# Designing a minibinder against a Thioclava histidine kinase

The target is a histidine kinase from an unclassified Thioclava, possibly a single domain of it.

Target sequence: MKASETSNLLLVDPARELPSSLKEISGQAIQVLQYDQITAQKMVKLRPELVLAPLLSERFDILDLAKRLEEFGFTGKLRAYSRPLPNISAIRQEVRAAHPQLDFDIFTLPVDEFRDN

Starting binder: NGGEISLKNFSEEEKATLEAFKEAYSKYGEDYEKIYRELKKRIPEMNEYEFEFYAMLFYRRIFKSEEERREHYRKVLKALEKYEEEAKAAQ

Folding the sequences together gives this model.
Amino acid sequence: MKASETSNLLLVDPARELPSSLKEISGQAIQVLQYDQITAQKMVKLRPELVLAPLLSERFDILDLAKRLEEFGFTGKLRAYSRPLPNISAIRQEVRAAHPQLDFDIFTLPVDEFRDN
Amino acid sequence: NGGEISLKNFSEEEKATLEAFKEAYSKYGEDYEKIYRELKKRIPEMNEYEFEFYAMLFYRRIFKSEEERREHYRKVLKALEKYEEEAKAAQ
């Protein structure tokens, strides 16, 4: 039987319960780090193709993470997830303008994905 | 351009909200609960997550250290918890 193909995925700061749609991704080959554990050595060793992170967390915002990833030579995909905000398109454009070497995108999940009520 | 982001892609309403945050900060300092209440008066539909986002924009423009920004974000979260507790007690 052929083994399933997987991406090298890094989840950053999923300290809270993952949104329901992200649980389907977690069955892949995944590494999990808190923001402060991200080092140049870790990035070279892990070589993630995709970094998935919340837009905001207690330890960082997405611009802090983008800067750190660039400083460590990351050239892959950075994907942020967030609760609904009226200005997601503007956020996407501002982060891409600040970090043009990253393949950045951001998406919102419905409020019930975060089990807020 | 004094910060890492330009805000060029933000609407005039969003920029005005950030300016309202700056004005409230100059008045109340780090009393983020009073800042939140002030902004809610002007923008009743603003929720706590949106406030957190504007707080992030504000402190990225005035705090250069990740550690300082992280500390202020924690203060914002604590203030919102206090606001929620007071709102429940008033019911």

All structures here are computed, and every effect on binding is a prediction drawn from them rather than a measurement.

## N9A+F10Y+E66M

The binder with N9A+F10Y+E66M is predicted to match the starting design, which remains the running best. In the binder's early loop, A9 loses the hydrogen bonds N9 makes to target E94, while Y10 adds one. On helix 4, M66 removes a negative charge near target D64 and touches target F60, but gives up a salt bridge to target R68 and a hydrogen bond to target Y35. Gains and losses may cancel.

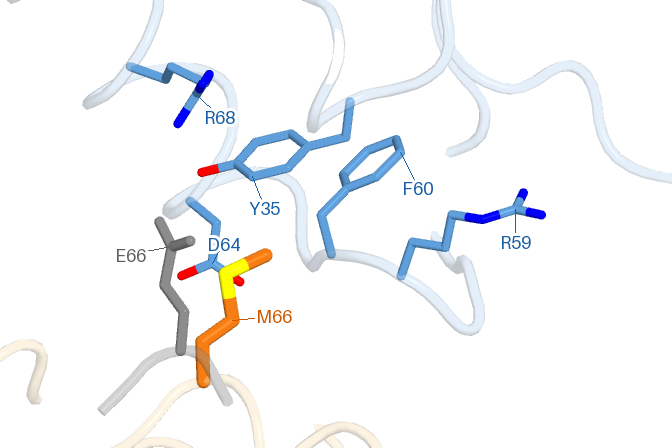
E66M beside target Y35, F60, D64 and R68, with the old side chain gray, the new one orange and target residues blue. The close-ups each come from a single predicted structure, whose polar contacts are dashed; the text follows the consensus of the predictions, so the two can differ.

## F53L

For F53L, the computed verdict is inconsequential, so F53 stays. This helix 3 ring rests against target L85, N87 and I91. Leucine loses the asparagine contact but still reaches both hydrophobic partners, suggesting that a nonpolar side chain can do the job without being aromatic.

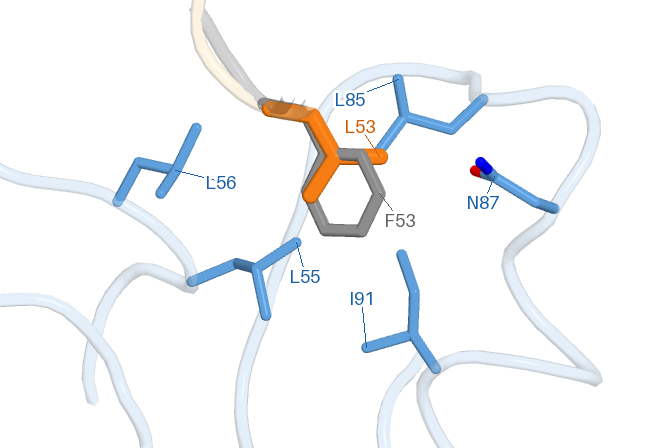
F53L among target L56, L85, N87 and I91.

## R70W

R70W is probably indistinguishable from the running best in predicted binding and is not kept. On helix 4, arginine forms a salt bridge with target D36 and a hydrogen bond to the backbone of target R59. Tryptophan instead bonds to the backbone of target E58 and lies against target E58 and R59, perhaps compensating for the lost charge pair.

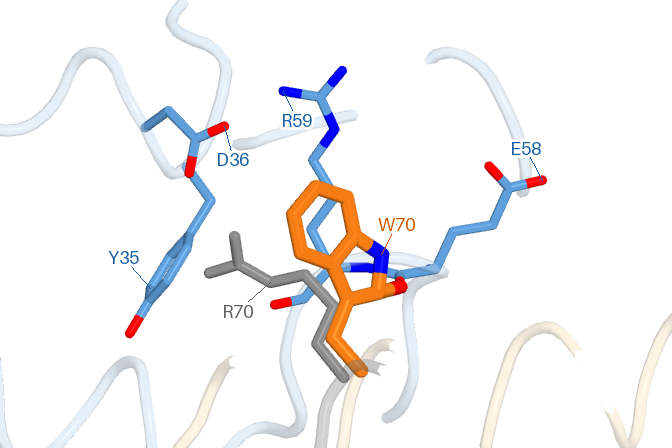
R70W near target Y35, D36, E58 and R59.

## F10M+E14Y+Y73P

Against the target, F10M+E14Y+Y73P makes for a far worse predicted binder and is dropped. In the running best, loop residue F10 touches target N87, A90 and E94; E14 on helix 1 meets target N87; and Y73 on helix 4 meets target S57 and E58. The variant cannot be placed reliably, so its contacts are unknown. Proline could disrupt helix 4, but its effect is not isolated.

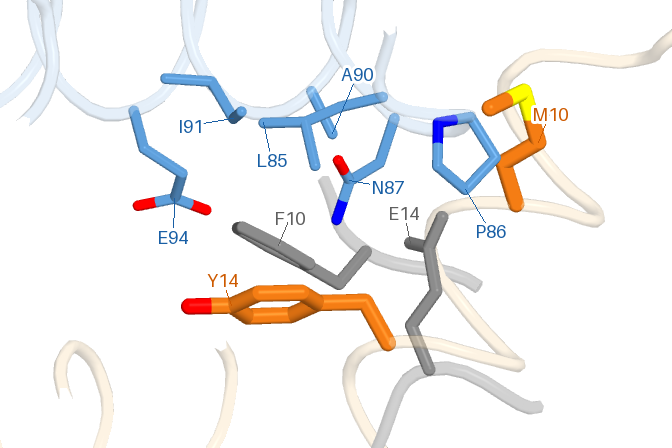
F10M and E14Y, overlaid on the earlier design's pose, near target P86, N87, A90 and E94.

## Y49W+R60K+Y73H

Y49W+R60K+Y73H is predicted to be strongly unfavorable for binding and is discarded. Besides binder Y73, it alters two helix 3 residues: Y49, which lies against target L56, S82, R83 and L85, and binder R60, which forms salt bridges with target D61 and D64. No dependable bound arrangement emerges to show what fails. Even replacements that preserve a ring or a charge can be costly together.

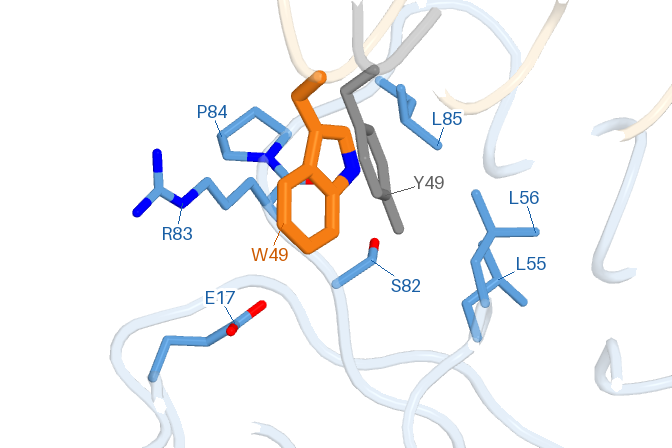
Y49W surrounded by target E17, L56, S82, R83 and L85.

## L7F

The binder with L7F matches the running best in modelled binding, and leucine stays. This loop position hydrogen bonds to target E94 through its backbone, which phenylalanine does too. That probably explains why the swap matters so little.

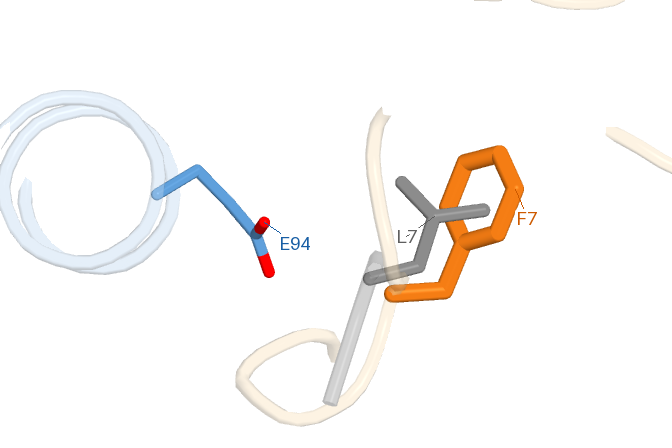
L7F beside target E94.

## E14R

The computed verdict on E14R is detrimental, and it is set aside. The helix 1 side chain moves its contact from target N87 to target P86. Nearby, binder K8 and N9 lose backbone hydrogen bonds to target E94, and binder F10 loses touch with it. The long, positive arginine may fit this corner poorly, though those losses alone need not explain the result.

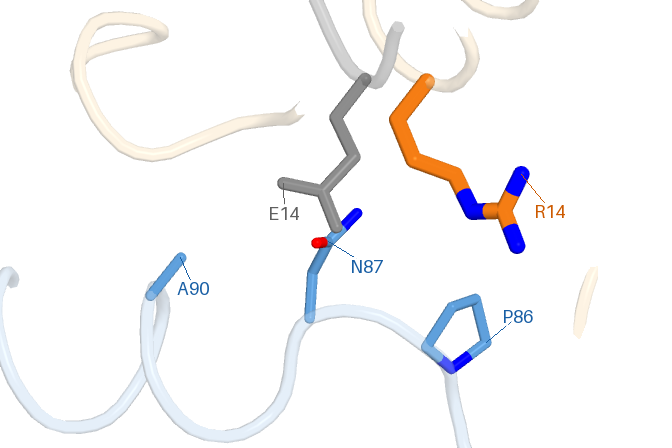
E14R near target P86, N87 and A90.

## F10L+Y73G

F10L+Y73G is flagged as probably far looser in predicted binding, leaving the running best unchanged. It removes two binder rings: one in the loop beside target N87, A90 and E94, the other on helix 4 beside target S57 and E58. The resulting complex is too uncertain to read for contacts.

Glycine offers no side chain to pack and tends to destabilize helices. All three variants that replace binder Y73 fare very poorly, which suggests the tyrosine matters, although each carries other changes too.

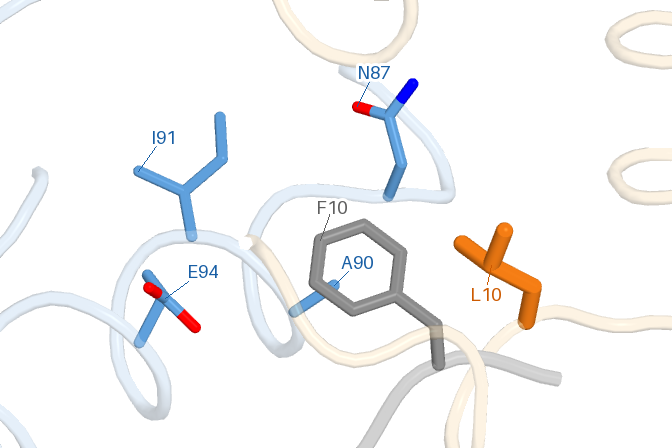
F10L beside target N87, A90, I91 and E94.

## E14Q

Against the target, E14Q makes for a better predicted binder and becomes the running best. Where the helix 1 glutamate merely touches target N87, glutamine hydrogen bonds to the backbone of target P86. Binder N9, Y49 and R69 also gain polar contacts with target N87, S82 and D61, respectively.

Glutamine's amide can donate a hydrogen bond, which charged glutamate cannot. Arginine is a donor too, yet fares worse, so length or neutrality likely matters. The same backbone bonds to target E94 disappear in both variants, making them an unlikely cause of the difference.

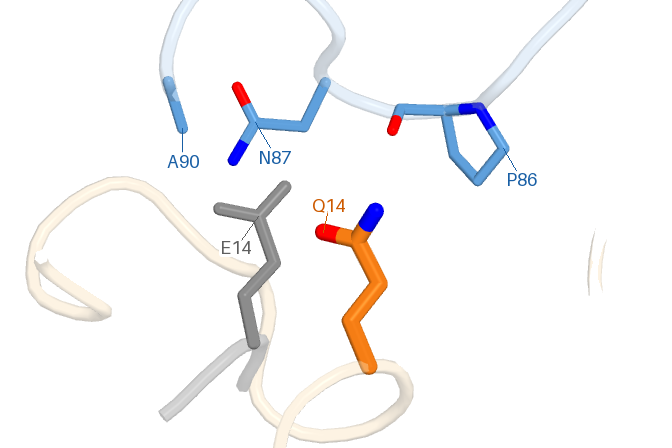
E14Q near target P86, N87 and A90.

## Y49D+L77F

Y49D+L77F is predicted to be favorable for binding, and both replacements join E14Q in the running best. On helix 3, tyrosine covers target L56, S82, R83 and L85, with hydrogen bonds to target S82 and the backbone of R83. Aspartate gives up most of that but forms a salt bridge with target R83, despite sitting near the negative target E17.

On helix 4, leucine reaches only target E58, whereas the larger phenylalanine spans target L56, S57 and E58. Binder F53 and Y54 also come into contact with target P86. The gain could reflect the charge pair, the broader packing or both, since neither replacement is tested alone.

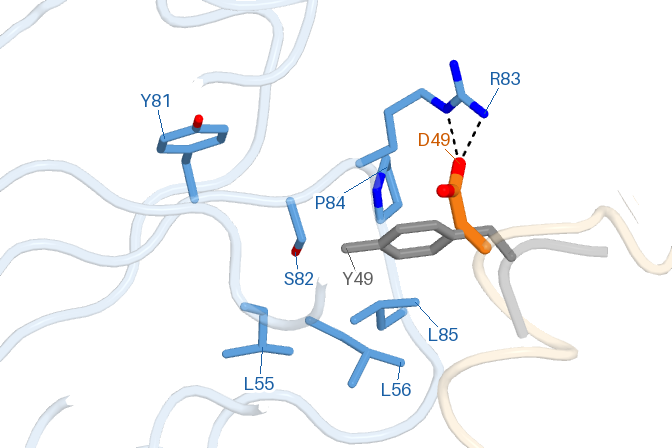
Y49D among target L56, S82, R83 and L85.

## E52D+R60H+R69K

The binder with E52D+R60H+R69K is predicted to underperform the running best by a wide margin and is dropped. E52 on helix 3 only grazes target L56, but R60 on helix 3 and R69 on helix 4 each form salt bridges with both target D61 and D64.

With no trustworthy placement for the variant, any explanation is tentative. Histidine is shorter than arginine and mostly uncharged at neutral pH, while lysine lacks arginine's broad, forked tip. Together they may be poorly suited to holding two acidic side chains.

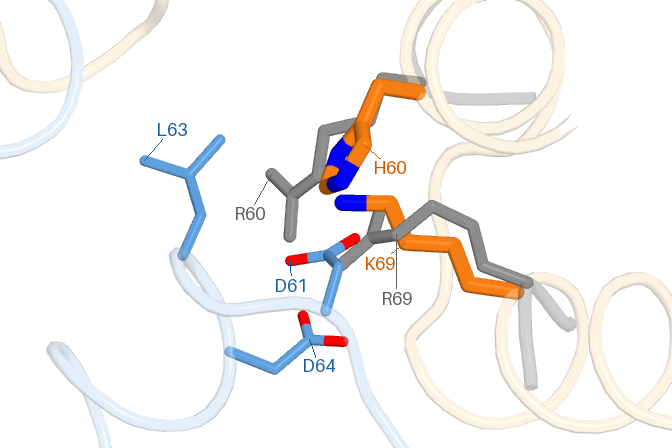
R60H and R69K, overlaid on the earlier design's pose, near target D61, L63 and D64.

## D49E+E52L+M56R

For D49E+E52L+M56R, the computed verdict is strongly detrimental, and none is kept. All three sit on helix 3. E49 trades aspartate's salt bridge with target R83 for a hydrogen bond to its backbone, and L52 only brushes target L56, as glutamate does.

Binder M56 nestles against target L56, D61 and I91. Arginine exchanges that packing for salt bridges with target D61 and E94. Meanwhile, binder R69 loses its own bridge to target D61, and binder I5 parts from target L63 and A90. A plausible reading is that a charge in this partly hydrophobic spot costs more than its salt bridges return, though M56R is not isolated.

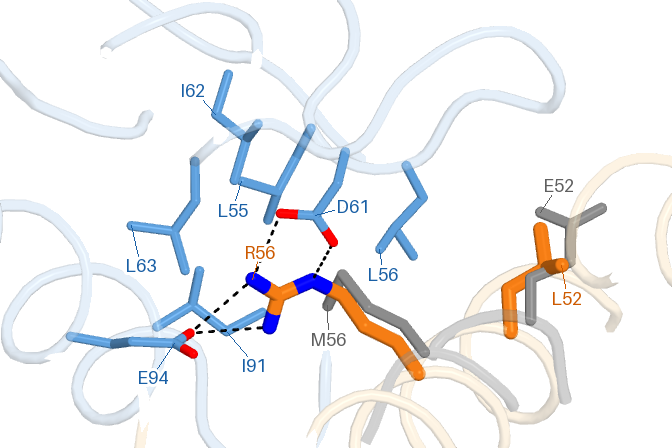
M56R and E52L near target L56, D61, L63, I91 and E94.

## E4P+E52K+Y59V

E4P+E52K+Y59V is flagged as probably tighter in predicted binding, and all three enter the running best. On helix 3, K52 settles against target L56, which glutamate hardly reaches. Lysine's longer hydrocarbon stem may suit that nonpolar neighbor. Binder N9 and Q14 also gain hydrogen bonds to target Q93 and N87, respectively.

Loop position 4 only skims target E94 before and after, and helix 3 position 59 has no lasting target contact either way. Proline might stiffen the loop, and removing two glutamates might ease repulsion from an acidic surface. The contacts cannot say which replacement deserves the credit.

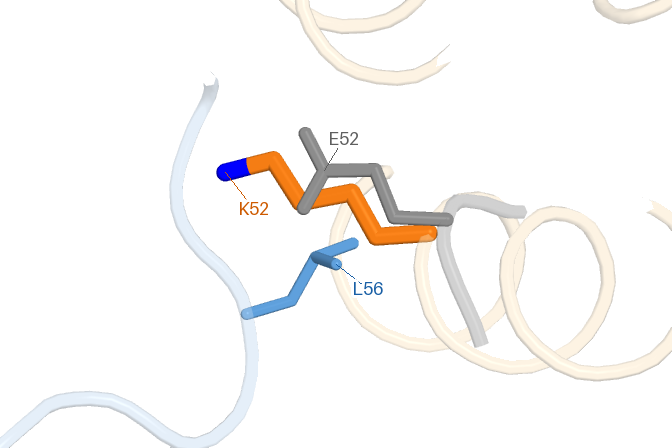
E52K beside target L56.

## N9A

Against the target, N9A makes for an essentially unchanged binder in the prediction, so asparagine stays. Alanine loses this loop residue's hydrogen bond to target Q93 but keeps the backbone bond to target N87. The side-chain bond appears dispensable, perhaps because water can replace it.

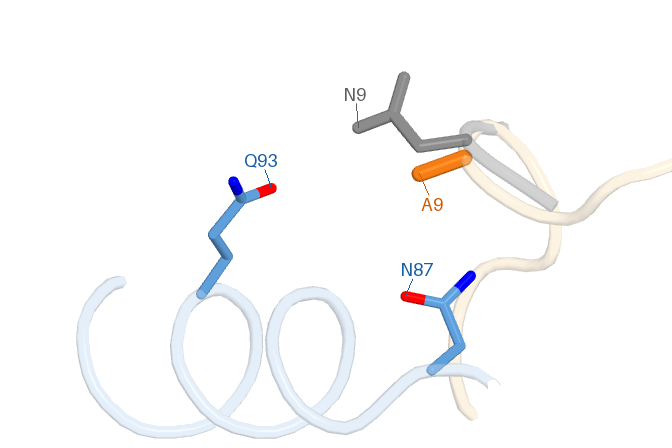
N9A near target N87 and Q93.

## F77M

F77M is predicted to be neutral for binding and is not carried forward. From helix 4, methionine covers the same target L56, S57 and E58 as phenylalanine. A flexible nonpolar chain seems to serve here as well as a ring.

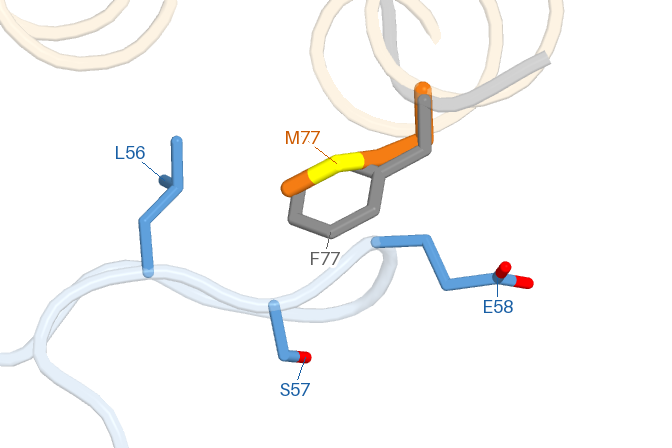
F77M alongside target L56, S57 and E58.

## R60Q+R74L

The binder with R60Q+R74L falls far short of the running best in modelled binding and is discarded. On helix 3, glutamine still touches target D61 but loses arginine's salt bridges to target D61 and D64 and its contact with target L63. On helix 4, L74 rests against target E58, which arginine scarcely meets.

The binder shifts on the target, and its Q14 loses the hydrogen bond to the backbone of target P86. Losing the charge at position 60 is the likelier cause, although R74L may contribute. The poor showing of the variant containing R60K leaves open whether charge alone would suffice.

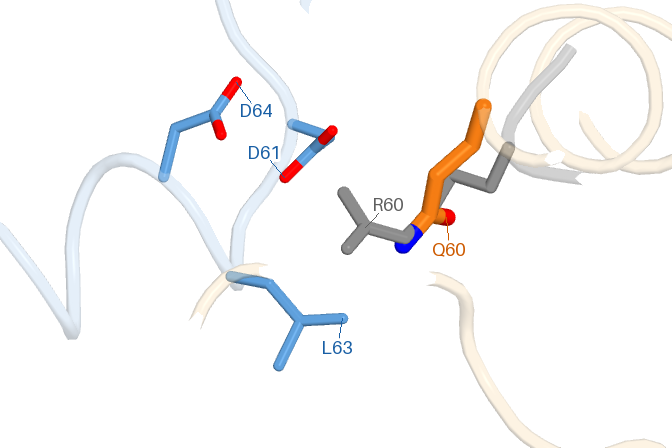
R60Q near target D61, L63 and D64.

## F77W

The computed verdict on F77W is inconsequential, and phenylalanine stays. The larger ring on helix 4 meets the same target L56, S57 and E58. Binder R70 gains contacts with target Y35 and R59, while binder D49 and K52 lose packing against target R83 and L56, respectively. Extra bulk seems to add little once this patch is covered.

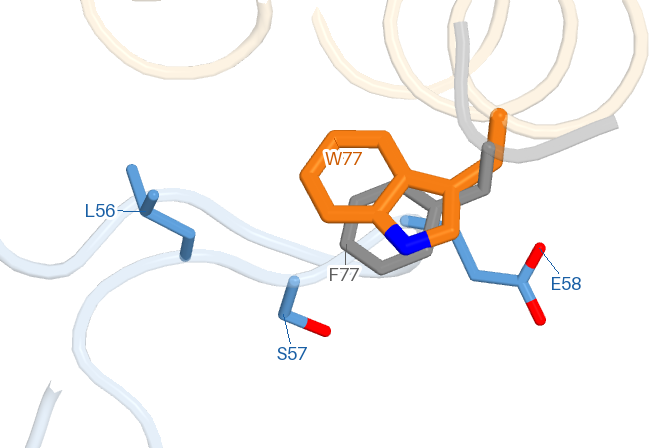
F77W alongside target L56, S57 and E58.

## The design with E4P+E14Q+Y49D+E52K+Y59V+L77F

The overall best carries E4P+E14Q+Y49D+E52K+Y59V+L77F. It is predicted to bind far better than the starting design, and its interface is modelled with confidence.

Final binder: NGGPISLKNFSEEQKATLEAFKEAYSKYGEDYEKIYRELKKRIPEMNEDEFKFYAMLFVRRIFKSEEERREHYRKVFKALEKYEEEAKAAQ

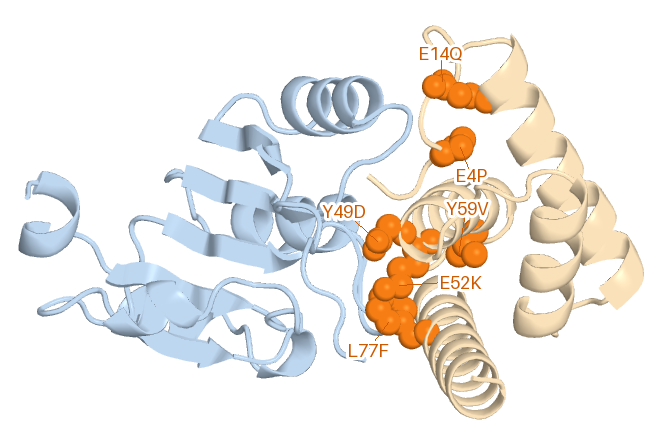
The whole final complex, with the target pale blue, the binder pale orange and side chains that differ from the start as orange spheres.

## What this target wants from a binder

The predictions favor arginines at binder positions 60 and 69, facing target D61 and D64. They also favor keeping binder Y73, which in the final design hydrogen bonds to target D61 and lies against target L56, E58 and F60, and binder F10, beside target N87 and A90. These preferences rest on contacts and combined replacements, so each residue's share is uncertain.

Nonpolar side chains appear to suit the neighboring surface: methionine at binder position 56 against target L56 and I91, phenylalanine or leucine at 53 against target L85 and I91, and phenylalanine, methionine or tryptophan at 77 across target L56, S57 and E58.

The clearest single preference is for glutamine at binder position 14, a neutral hydrogen bond donor for the backbone of target P86. Aspartate at 49 near target R83 and lysine at 52 against target L56 both belong to favorable combinations, while binder positions 7, 9 and 70 tolerate the replacements tried.

The predictions argue against arginine at binder position 14. More tentatively, they warn against replacing Y73, weakening the arginine pair at 60 and 69, or trading the packing at 56 for a charge, even one that makes new salt bridges.